# An antibody Fv against a Rhynchospora SCP domain-containing protein

Our target, an SCP domain-containing protein from Rhynchospora: MARSKSSLTFLLFLSSLLAITIAQNSVQDIIKAHNEVRAEVDLPPLRWSKKLARYARAYAKQRVNDCRTVHSGGVFGENLFWGNPGGLFLIDAIYRWAEEKQFYDYNTNKCVAGEKCGHYTQLVWARTQRVGCAKETCHNGDDFMICNYSPAGNIKGQKPY

Our starting antibody Fv: VH: QVQLKESGPDLVQPSQTLSLTCTVSGFSLTTYVIHWVRQPPGKGLEWVGTLYFMDRTVYNSALKSRLSISRDTSKNQVFLKLSSLETEDTAMYYCTREQYFYDYGYGLGYWGQGTSVTVSS VL: DIQMTQTTSSLSASLGDRVTFSCRASQDIRKYLNWYQQKPDGTVKLLIFYASKLRSGVPSRFSGSGSGTDYSLTIANLEQEDFATYFCQQSYNLLYTFGSGTKLEIK

Predicted structure:
Amino acid sequence: MARSKSSLTFLLFLSSLLAITIAQNSVQDIIKAHNEVRAEVDLPPLRWSKKLARYARAYAKQRVNDCRTVHSGGVFGENLFWGNPGGLFLIDAIYRWAEEKQFYDYNTNKCVAGEKCGHYTQLVWARTQRVGCAKETCHNGDDFMICNYSPAGNIKGQKPY
Amino acid sequence: QVQLKESGPDLVQPSQTLSLTCTVSGFSLTTYVIHWVRQPPGKGLEWVGTLYFMDRTVYNSALKSRLSISRDTSKNQVFLKLSSLETEDTAMYYCTREQYFYDYGYGLGYWGQGTSVTVSS
Amino acid sequence: DIQMTQTTSSLSASLGDRVTFSCRASQDIRKYLNWYQQKPDGTVKLLIFYASKLRSGVPSRFSGSGSGTDYSLTIANLEQEDFATYFCQQSYNLLYTFGSGTKLEIK
């Protein structure tokens, strides 16, 4: 009786430790990547939200059949990333989103014509306080990555900061 | 203007460690991915390795045990170290900056001029 | 590792000709195939990404095609500056690999 409960608890604990050790994209790294980008424009750091992370994971699981970067349509801010097979991490997505800074014109609050900049403007959205992210490997081996933000950024007619 | 320039010794001896520097300008190393590519004389291009964000690296399987790629972002420099040199490591060495094409993948969009390295007694 | 094969090591052609370069991958790479030009002085340029997309600034006489394992680069109306070596490269996974290259020589 006691031996079987202790053995199961020990196995679950070891499984949790192995999962943490294998995961190279810790919550700490995801937050550090966001806040490095935000610090460039003097913004306060974001905090992790388990609620947003659960939302992100649930949506990513819905997309594993087609792996398309289609927005969830919810109330949160949302950045999506599709990655080739090969083991990309969430921080890779965050820094790729940050590269869109080169296409953002702060004075006009517009993207360069034909380019994307909305992932960057969400990263540097001043009123956003919390973030949660997830990654799922799709059936075809590609990665689907998502971060959700609260309060949502990219409100039409408003500058990010 | 995006620029990359390789530098280092042009002659090194077997068993020694090759140390190359890629000096960059026109962009921040913290938000871009850098690759090293080499070309032995009379042969094709060979991908050596990649320096990703937060100093994560991916290396060519054949070189992995001898290879180290690192950076100093304050000096705009990326480093390649290849230990236990062999004559087969003689090559032109290039550093490149990756270009991201979203759903269309990646390509090596920006190249240095290359630096020639000879491994000989 | 994914092997990239360019079986032709050199081609000869004249100014104004049309030439086609072939490249084969050892597995399906889903169009994640790039083409590079290396001039005799060693300078390298990305020409084509995603099998058929021209990089900005590349002349329209260059075109790429293919899917699965078989890919081609075509140069129409060859100009003097086009005599160089052409490499294919897969970016399907993080372990990038190049073909051995095909040198285009003037007849």

Nothing was measured in a lab: structures and outcomes alike were computed predictions. Binder residues carry HC or LC, for heavy or light chain, and all others are the target's. Numbering is sequential along each chain.

The site centred on a helix bearing Asp92, Tyr95, Arg96 and Glu99. The heavy chain covered it, while the light chain met Trp82, Asn84, Pro85 and Asp142. Each candidate was built on the best design so far, and only improvements were carried forward.

## Around the central helix

We began with HC Phe53 to Tyr, HC Tyr102 to Arg and LC Arg30 to Lys. Predicted affinity was about flat. HC Tyr53 added a hydrogen bond to Arg96, and HC Arg102 bonded with Glu100 and His119 but sat near the like-charged Lys116. LC Lys30 lost the Asp142 salt bridge, so gains and losses may have cancelled.

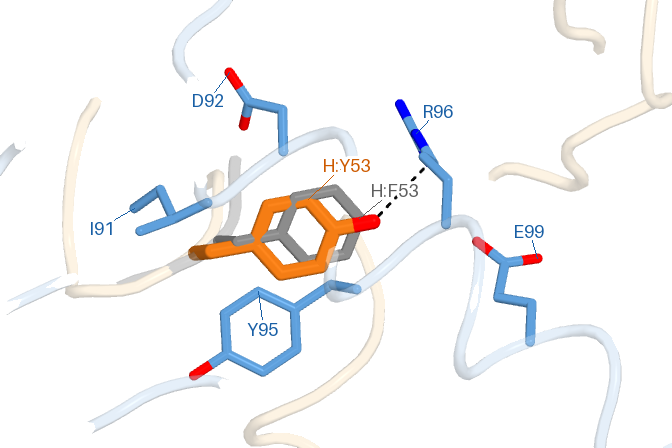
HC Phe53 to Tyr near Tyr95 and Arg96, with the old side chain gray, the new orange and target residues blue. These views use one predicted model apiece and draw its polar contacts as dashes; the discussion ignores those that don't recur across predictions.

Introduced together, HC Met54 to Arg and HC Glu98 to Asp compromised predicted affinity. The methionine had touched Asp29, Lys32, Ala33, Ile91 and Tyr95; arginine retained Ile91 and paired with Asp29, perhaps poor compensation for that packing. HC Asp98 still bridged to Arg96 but lay near the negative Glu99.

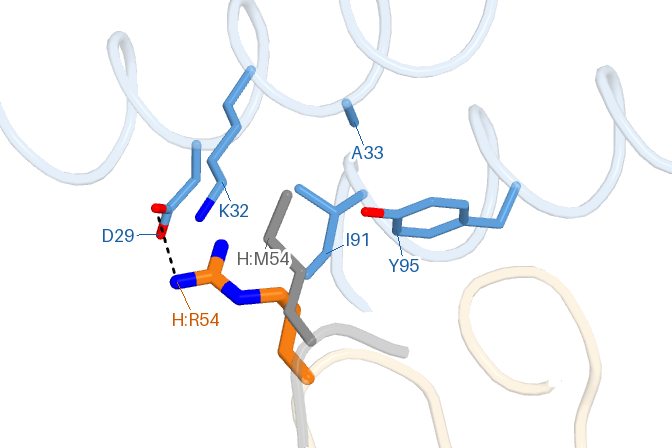
HC Met54 to Arg among Asp29, Ile91 and Tyr95.

With HC Tyr100 to Lys, HC Tyr106 to Asp and LC Ser91 to Phe, modelled engagement was greatly reduced. HC Lys100 still lay against Phe81 and Arg96, and HC Asp106 exchanged packing on Arg96 for a salt bridge. LC Phe91 lost the backbone hydrogen bond to Asn84. Rings may suit the flat face of Arg96 better than charges here.

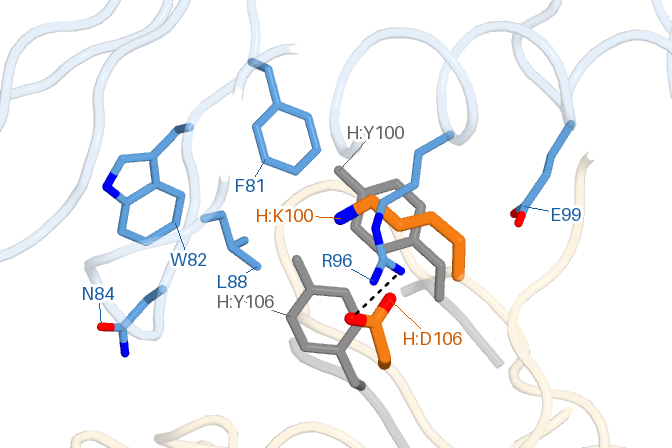
HC Tyr100 to Lys and HC Tyr106 to Asp beside Phe81 and Arg96.

Next came HC Thr31 to Ser, HC Arg56 to Gln and LC Ser91 to Arg: a large predicted regression. The binder could not be placed reliably, so its contacts were unknown, though neutral glutamine could not have reproduced the salt bridge from HC Arg56 to Asp92.

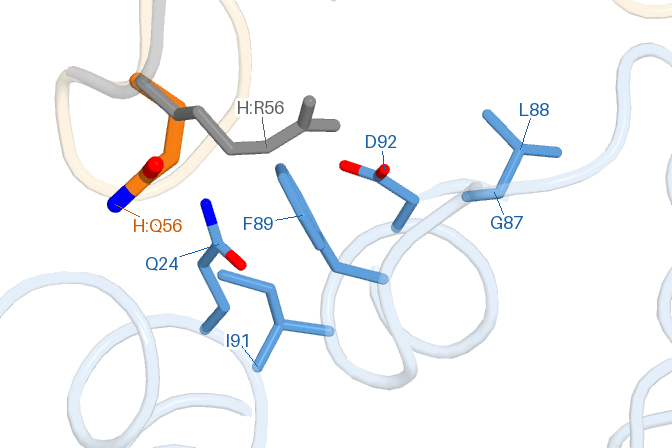
HC Arg56 to Gln near Phe89 and Asp92.

Once it carried HC Phe53 to Tyr, HC Met54 to Leu, HC Tyr100 to Leu and LC Tyr92 to Phe, the Fv was expected to bind more loosely. HC Tyr53 exchanged Arg96 packing for a hydrogen bond to Glu99, LC Phe92 gained a backbone bond to Asn84, and HC Leu100 kept its partners. HC Leu54 touched only Ile91, perhaps lacking methionine's reach.

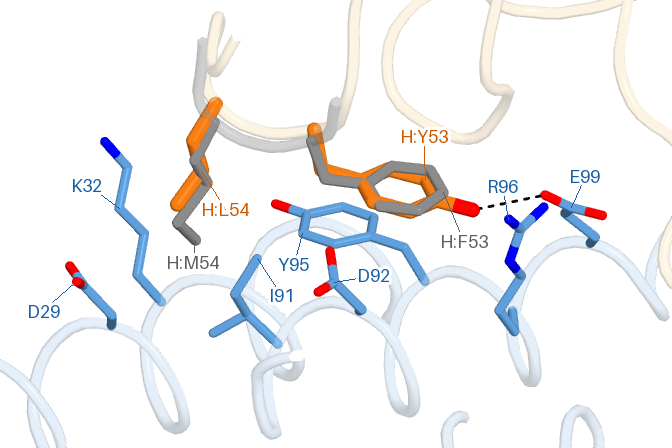
HC Phe53 to Tyr and HC Met54 to Leu near Ile91, Tyr95 and Glu99.

## The flanking loops and the helix face

The next swaps were HC Gln99 to Arg, HC Asp103 to Arg and LC Tyr92 to Phe. Predicted affinity went up, and all three were kept. Where glutamine had no steady partner, HC Arg99 lay against Phe103 and paired with Glu115, plausibly using both its length and its charge. HC Arg103 only grazed the target, LC Phe92 again bonded to Asn84, and HC Tyr102 gained His119.

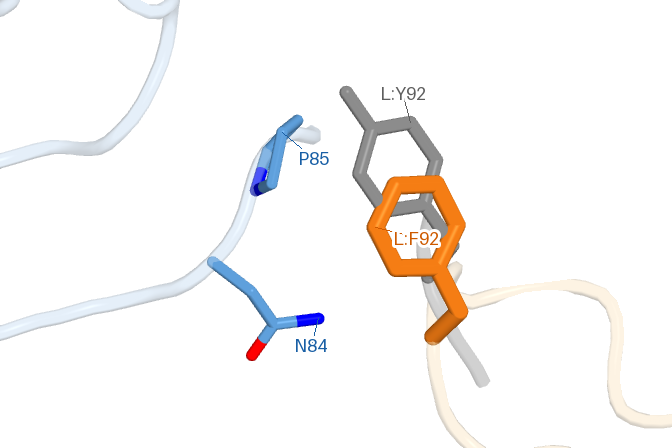
LC Tyr92 to Phe beside Asn84 and Pro85.

Introduced into that design, HC Val33 to Asp, HC Phe53 to Tyr and HC Met54 to Thr severely compromised computed affinity. No dependable pose emerged to explain it, although a short, polar threonine seemed unlikely to replace methionine's broad packing.

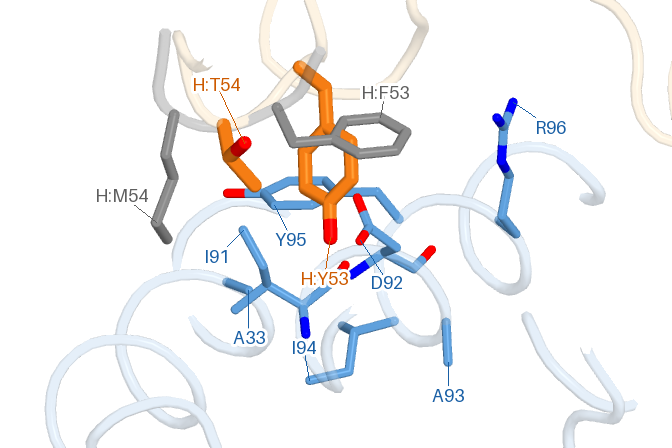
HC Phe53 to Tyr and HC Met54 to Thr, overlaid near Ile91 and Tyr95.

The effect of HC Tyr52 to Trp, HC Arg103 to Glu, HC Tyr106 to Phe and LC Ser91 to Lys was sharply reduced predicted engagement. Of the replaced residues, only HC Tyr106 had made firm contact, with Arg96. The new placement was too uncertain to reveal a cause.

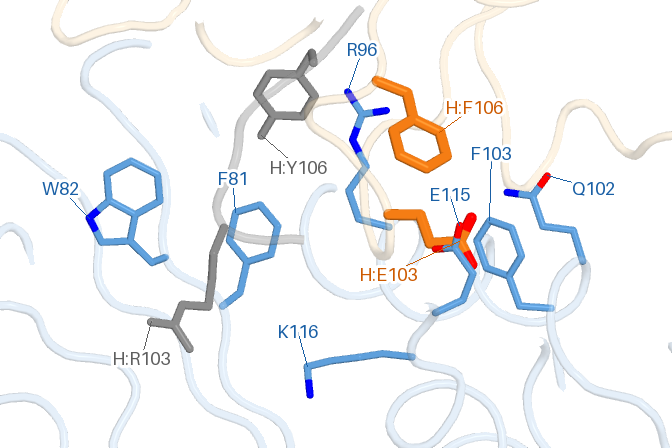
HC Tyr106 to Phe and HC Arg103 to Glu, overlaid near Trp82 and Arg96.

Then came HC Thr30 to Phe, HC Tyr32 to His, HC Arg99 to Glu and HC Arg103 to Gln: a predicted step back from the best design so far. HC His32 still met the target's Glu99, and HC positions 30 and 103 stayed peripheral. But the charge reversal gave up Phe103 and Glu115, a plausible cost, and HC Thr31 lost Tyr95.

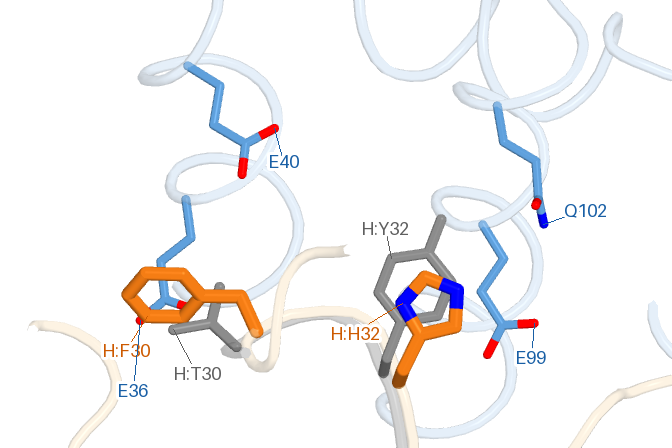
HC Thr30 to Phe and HC Tyr32 to His near Glu36, Glu40 and Glu99.

## The stretch from Phe89 to Gln102

With HC Tyr32 to Phe, HC Tyr52 to Ala, HC Phe53 to Leu and HC Tyr110 to Gly in place, the Fv was predicted to bind far more loosely. Three rings along the helix were gone, but without a trustworthy pose their importance remained a guess.

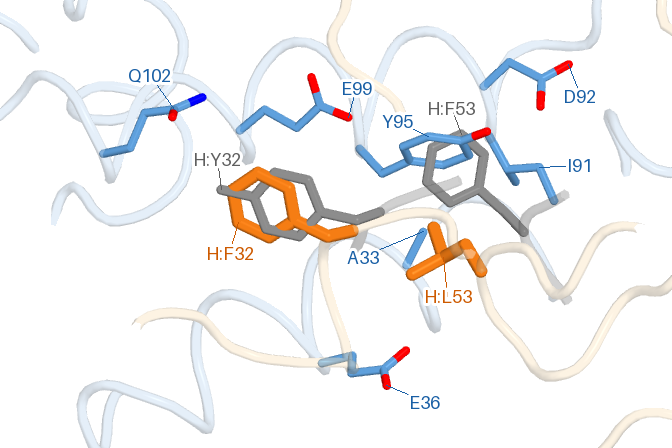
HC Phe53 to Leu and HC Tyr32 to Phe near Tyr95 and Glu99.

For HC Arg56 to Phe, HC Tyr106 to Gln and LC Asn93 to Asp, computed affinity was far down. This complex was also unresolved. Removing both the charge facing Asp92 and a ring against Arg96 may have been responsible.

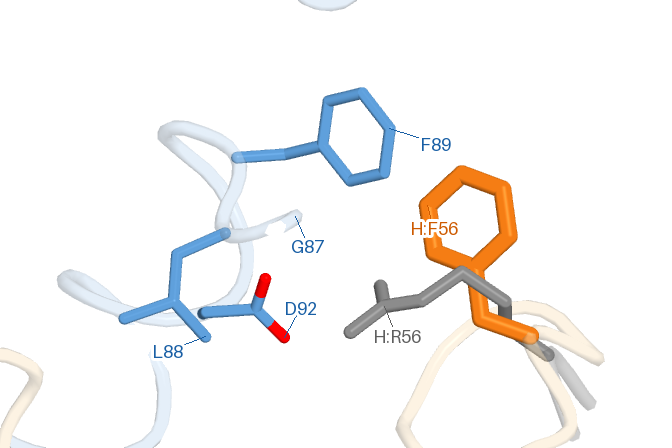
HC Arg56 to Phe, overlaid near Phe89 and Asp92.

Introduced as a pair, HC Tyr32 to Phe and HC Phe53 to Pro improved predicted affinity, and both were carried forward. HC Phe32 now reached Gln102 as well as Glu99, and HC Thr31 gained Glu99. Proline kept only Tyr95, giving up Asp92 and Arg96; its compact, rigid ring may have let the neighbouring loop settle closer.

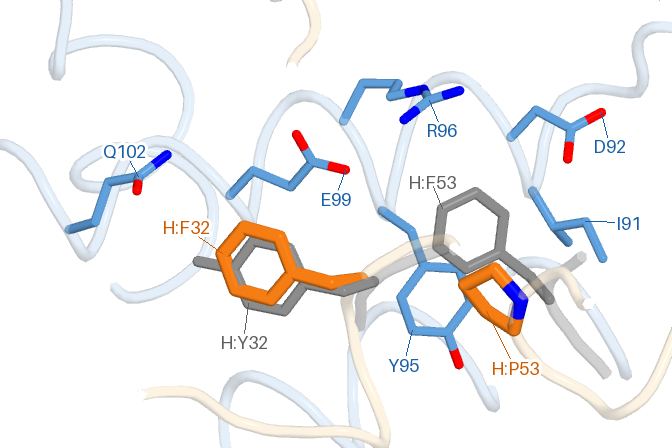
HC Phe53 to Pro and HC Tyr32 to Phe along Tyr95, Glu99 and Gln102.

With HC Phe32 to Asn, HC Tyr52 to Pro, HC Tyr100 to Leu and LC Ser91 to Arg, modelled engagement fell steeply. The binder took a different pose, with HC Asn32 and HC Pro52 lacking steady partners. HC Leu100 left Phe81 and Arg96 for Tyr95, while LC Arg91 paired with Glu99 and made a backbone bond to the like-charged Arg96.

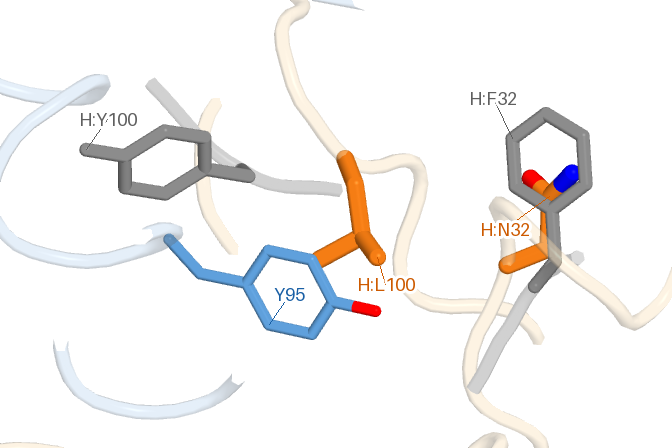
HC Tyr100 to Leu and HC Phe32 to Asn in an overlay with Tyr95.

## The acidic patches and the Trp82 edge

Another candidate combined HC Thr30 to Ile, HC Thr31 to Ile, HC Tyr52 to Lys and LC Tyr32 to Phe: a predicted improvement, so all four stayed. HC Lys52 formed a salt bridge with Asp92, which tyrosine had only brushed. HC Ile30 rested on Glu36, HC Ile31 kept Ala98 and Glu99 but not Tyr95, and LC Phe32 retained Trp82 and Asn84. HC Ser28 also gained a hydrogen bond to Glu40. No single swap could take the credit.

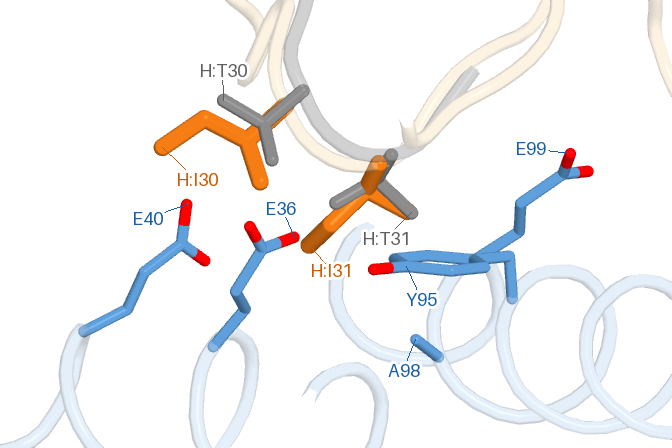
HC Thr31 to Ile and HC Thr30 to Ile near Glu36, Ala98 and Glu99.

Once given HC Tyr102 to Leu, LC Arg30 to Tyr, LC Phe32 to Ile and LC Leu94 to Ser, the Fv was expected to bind much more loosely. The pose shifted, and all three light-chain positions lost their steady contacts. HC Leu102 moved from Lys116 and His119 to Leu88, Asp92 and Arg96, and HC Lys52 lost its salt bridge.

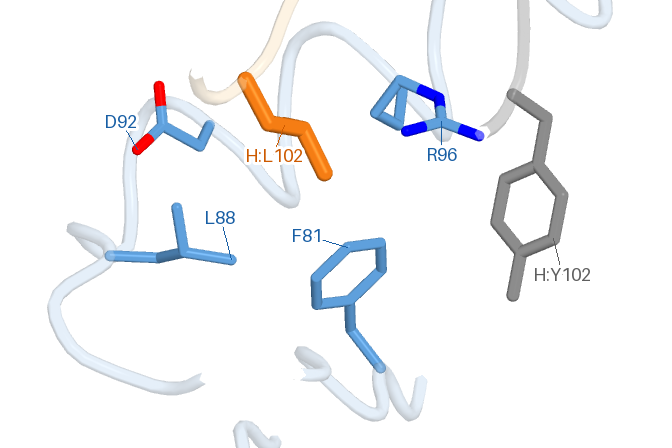
HC Tyr102 to Leu, overlaid near Leu88, Asp92 and Arg96.

For HC Ser28 to Thr, HC Lys52 to Asp and LC Phe92 to Leu, predicted affinity was sharply down. Their predecessors had met Glu40, Asp92 and Asn84, respectively. Repulsion between the new aspartate and Asp92 seemed plausible, but no reliable structure showed it.

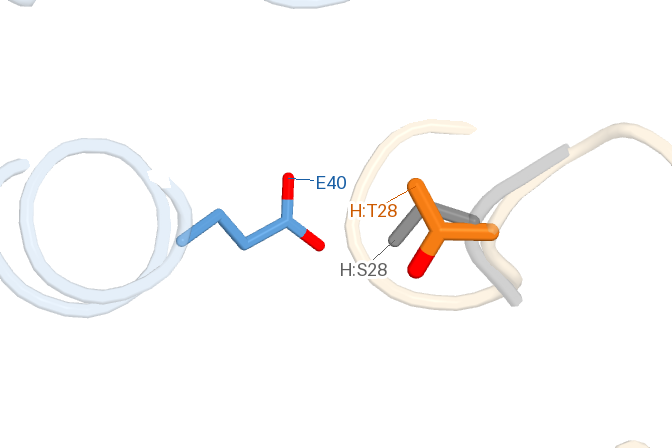
HC Ser28 to Thr, overlaid beside Glu40.

Introduced together, HC Ser28 to Arg, HC Ile31 to Gly and LC Arg30 to Ser greatly weakened computed affinity. HC Arg28 gained a salt bridge to Glu40, but glycine, with no side chain, surrendered the packing on Ala98 and Glu99, and LC Ser30 lost Asp142. Packing elsewhere on Gln102, Ile91 and Phe103 also thinned.

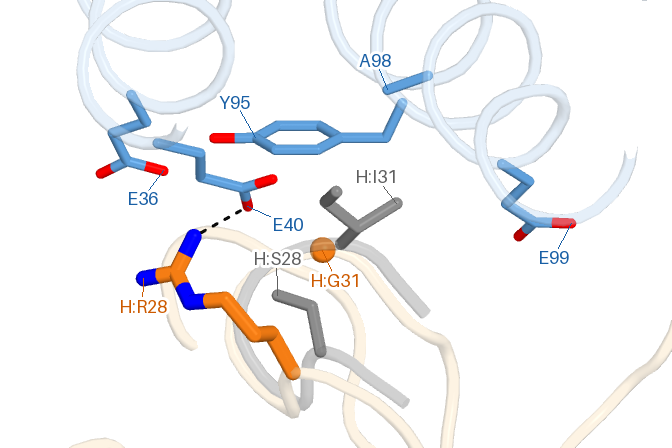
HC Ile31 to Gly and HC Ser28 to Arg near Glu40, Ala98 and Glu99.

## The whole interface

The best design overall was the candidate that introduced HC Lys52: VH: QVQLKESGPDLVQPSQTLSLTCTVSGFSLIIFVIHWVRQPPGKGLEWVGTLKPMDRTVYNSALKSRLSISRDTSKNQVFLKLSSLETEDTAMYYCTRERYFYRYGYGLGYWGQGTSVTVSS VL: DIQMTQTTSSLSASLGDRVTFSCRASQDIRKFLNWYQQKPDGTVKLLIFYASKLRSGVPSRFSGSGSGTDYSLTIANLEQEDFATYFCQQSFNLLYTFGSGTKLEIK

It carried HC Ile30, HC Ile31, HC Phe32, HC Lys52, HC Pro53, HC Arg99, HC Arg103, LC Phe32 and LC Phe92. Its interface was confidently modelled and predicted to be far better than the start's.

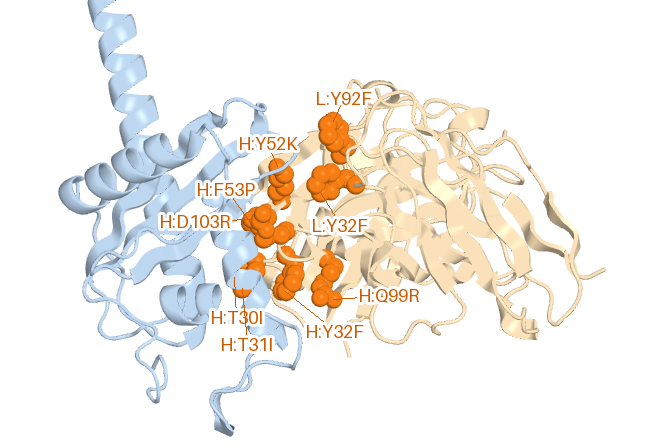
The final complex, with the target pale blue, the binder pale orange and changed side chains as orange spheres.

So what did this target want? Because swaps came in groups, the preferences were inferences. The predictions favored positive side chains facing target acids: HC Lys52 and HC Arg56 at Asp92, and HC Arg99 at Glu115. They favored nonpolar packing on the helices from HC Ile30, HC Ile31, HC Phe32, a compact HC Pro53 and a flexible HC Met54. Around Arg96, they favored keeping the acidic HC Glu98 and the rings of HC Tyr100 and HC Tyr106, with light-chain aromatics against Trp82 and Asn84.

They disfavored candidates that enlarged LC Ser91, replaced HC Met54 or HC Arg56, or put acids at HC positions 52 or 99. Several times, a new salt bridge failed to rescue predicted binding when packing was lost alongside it.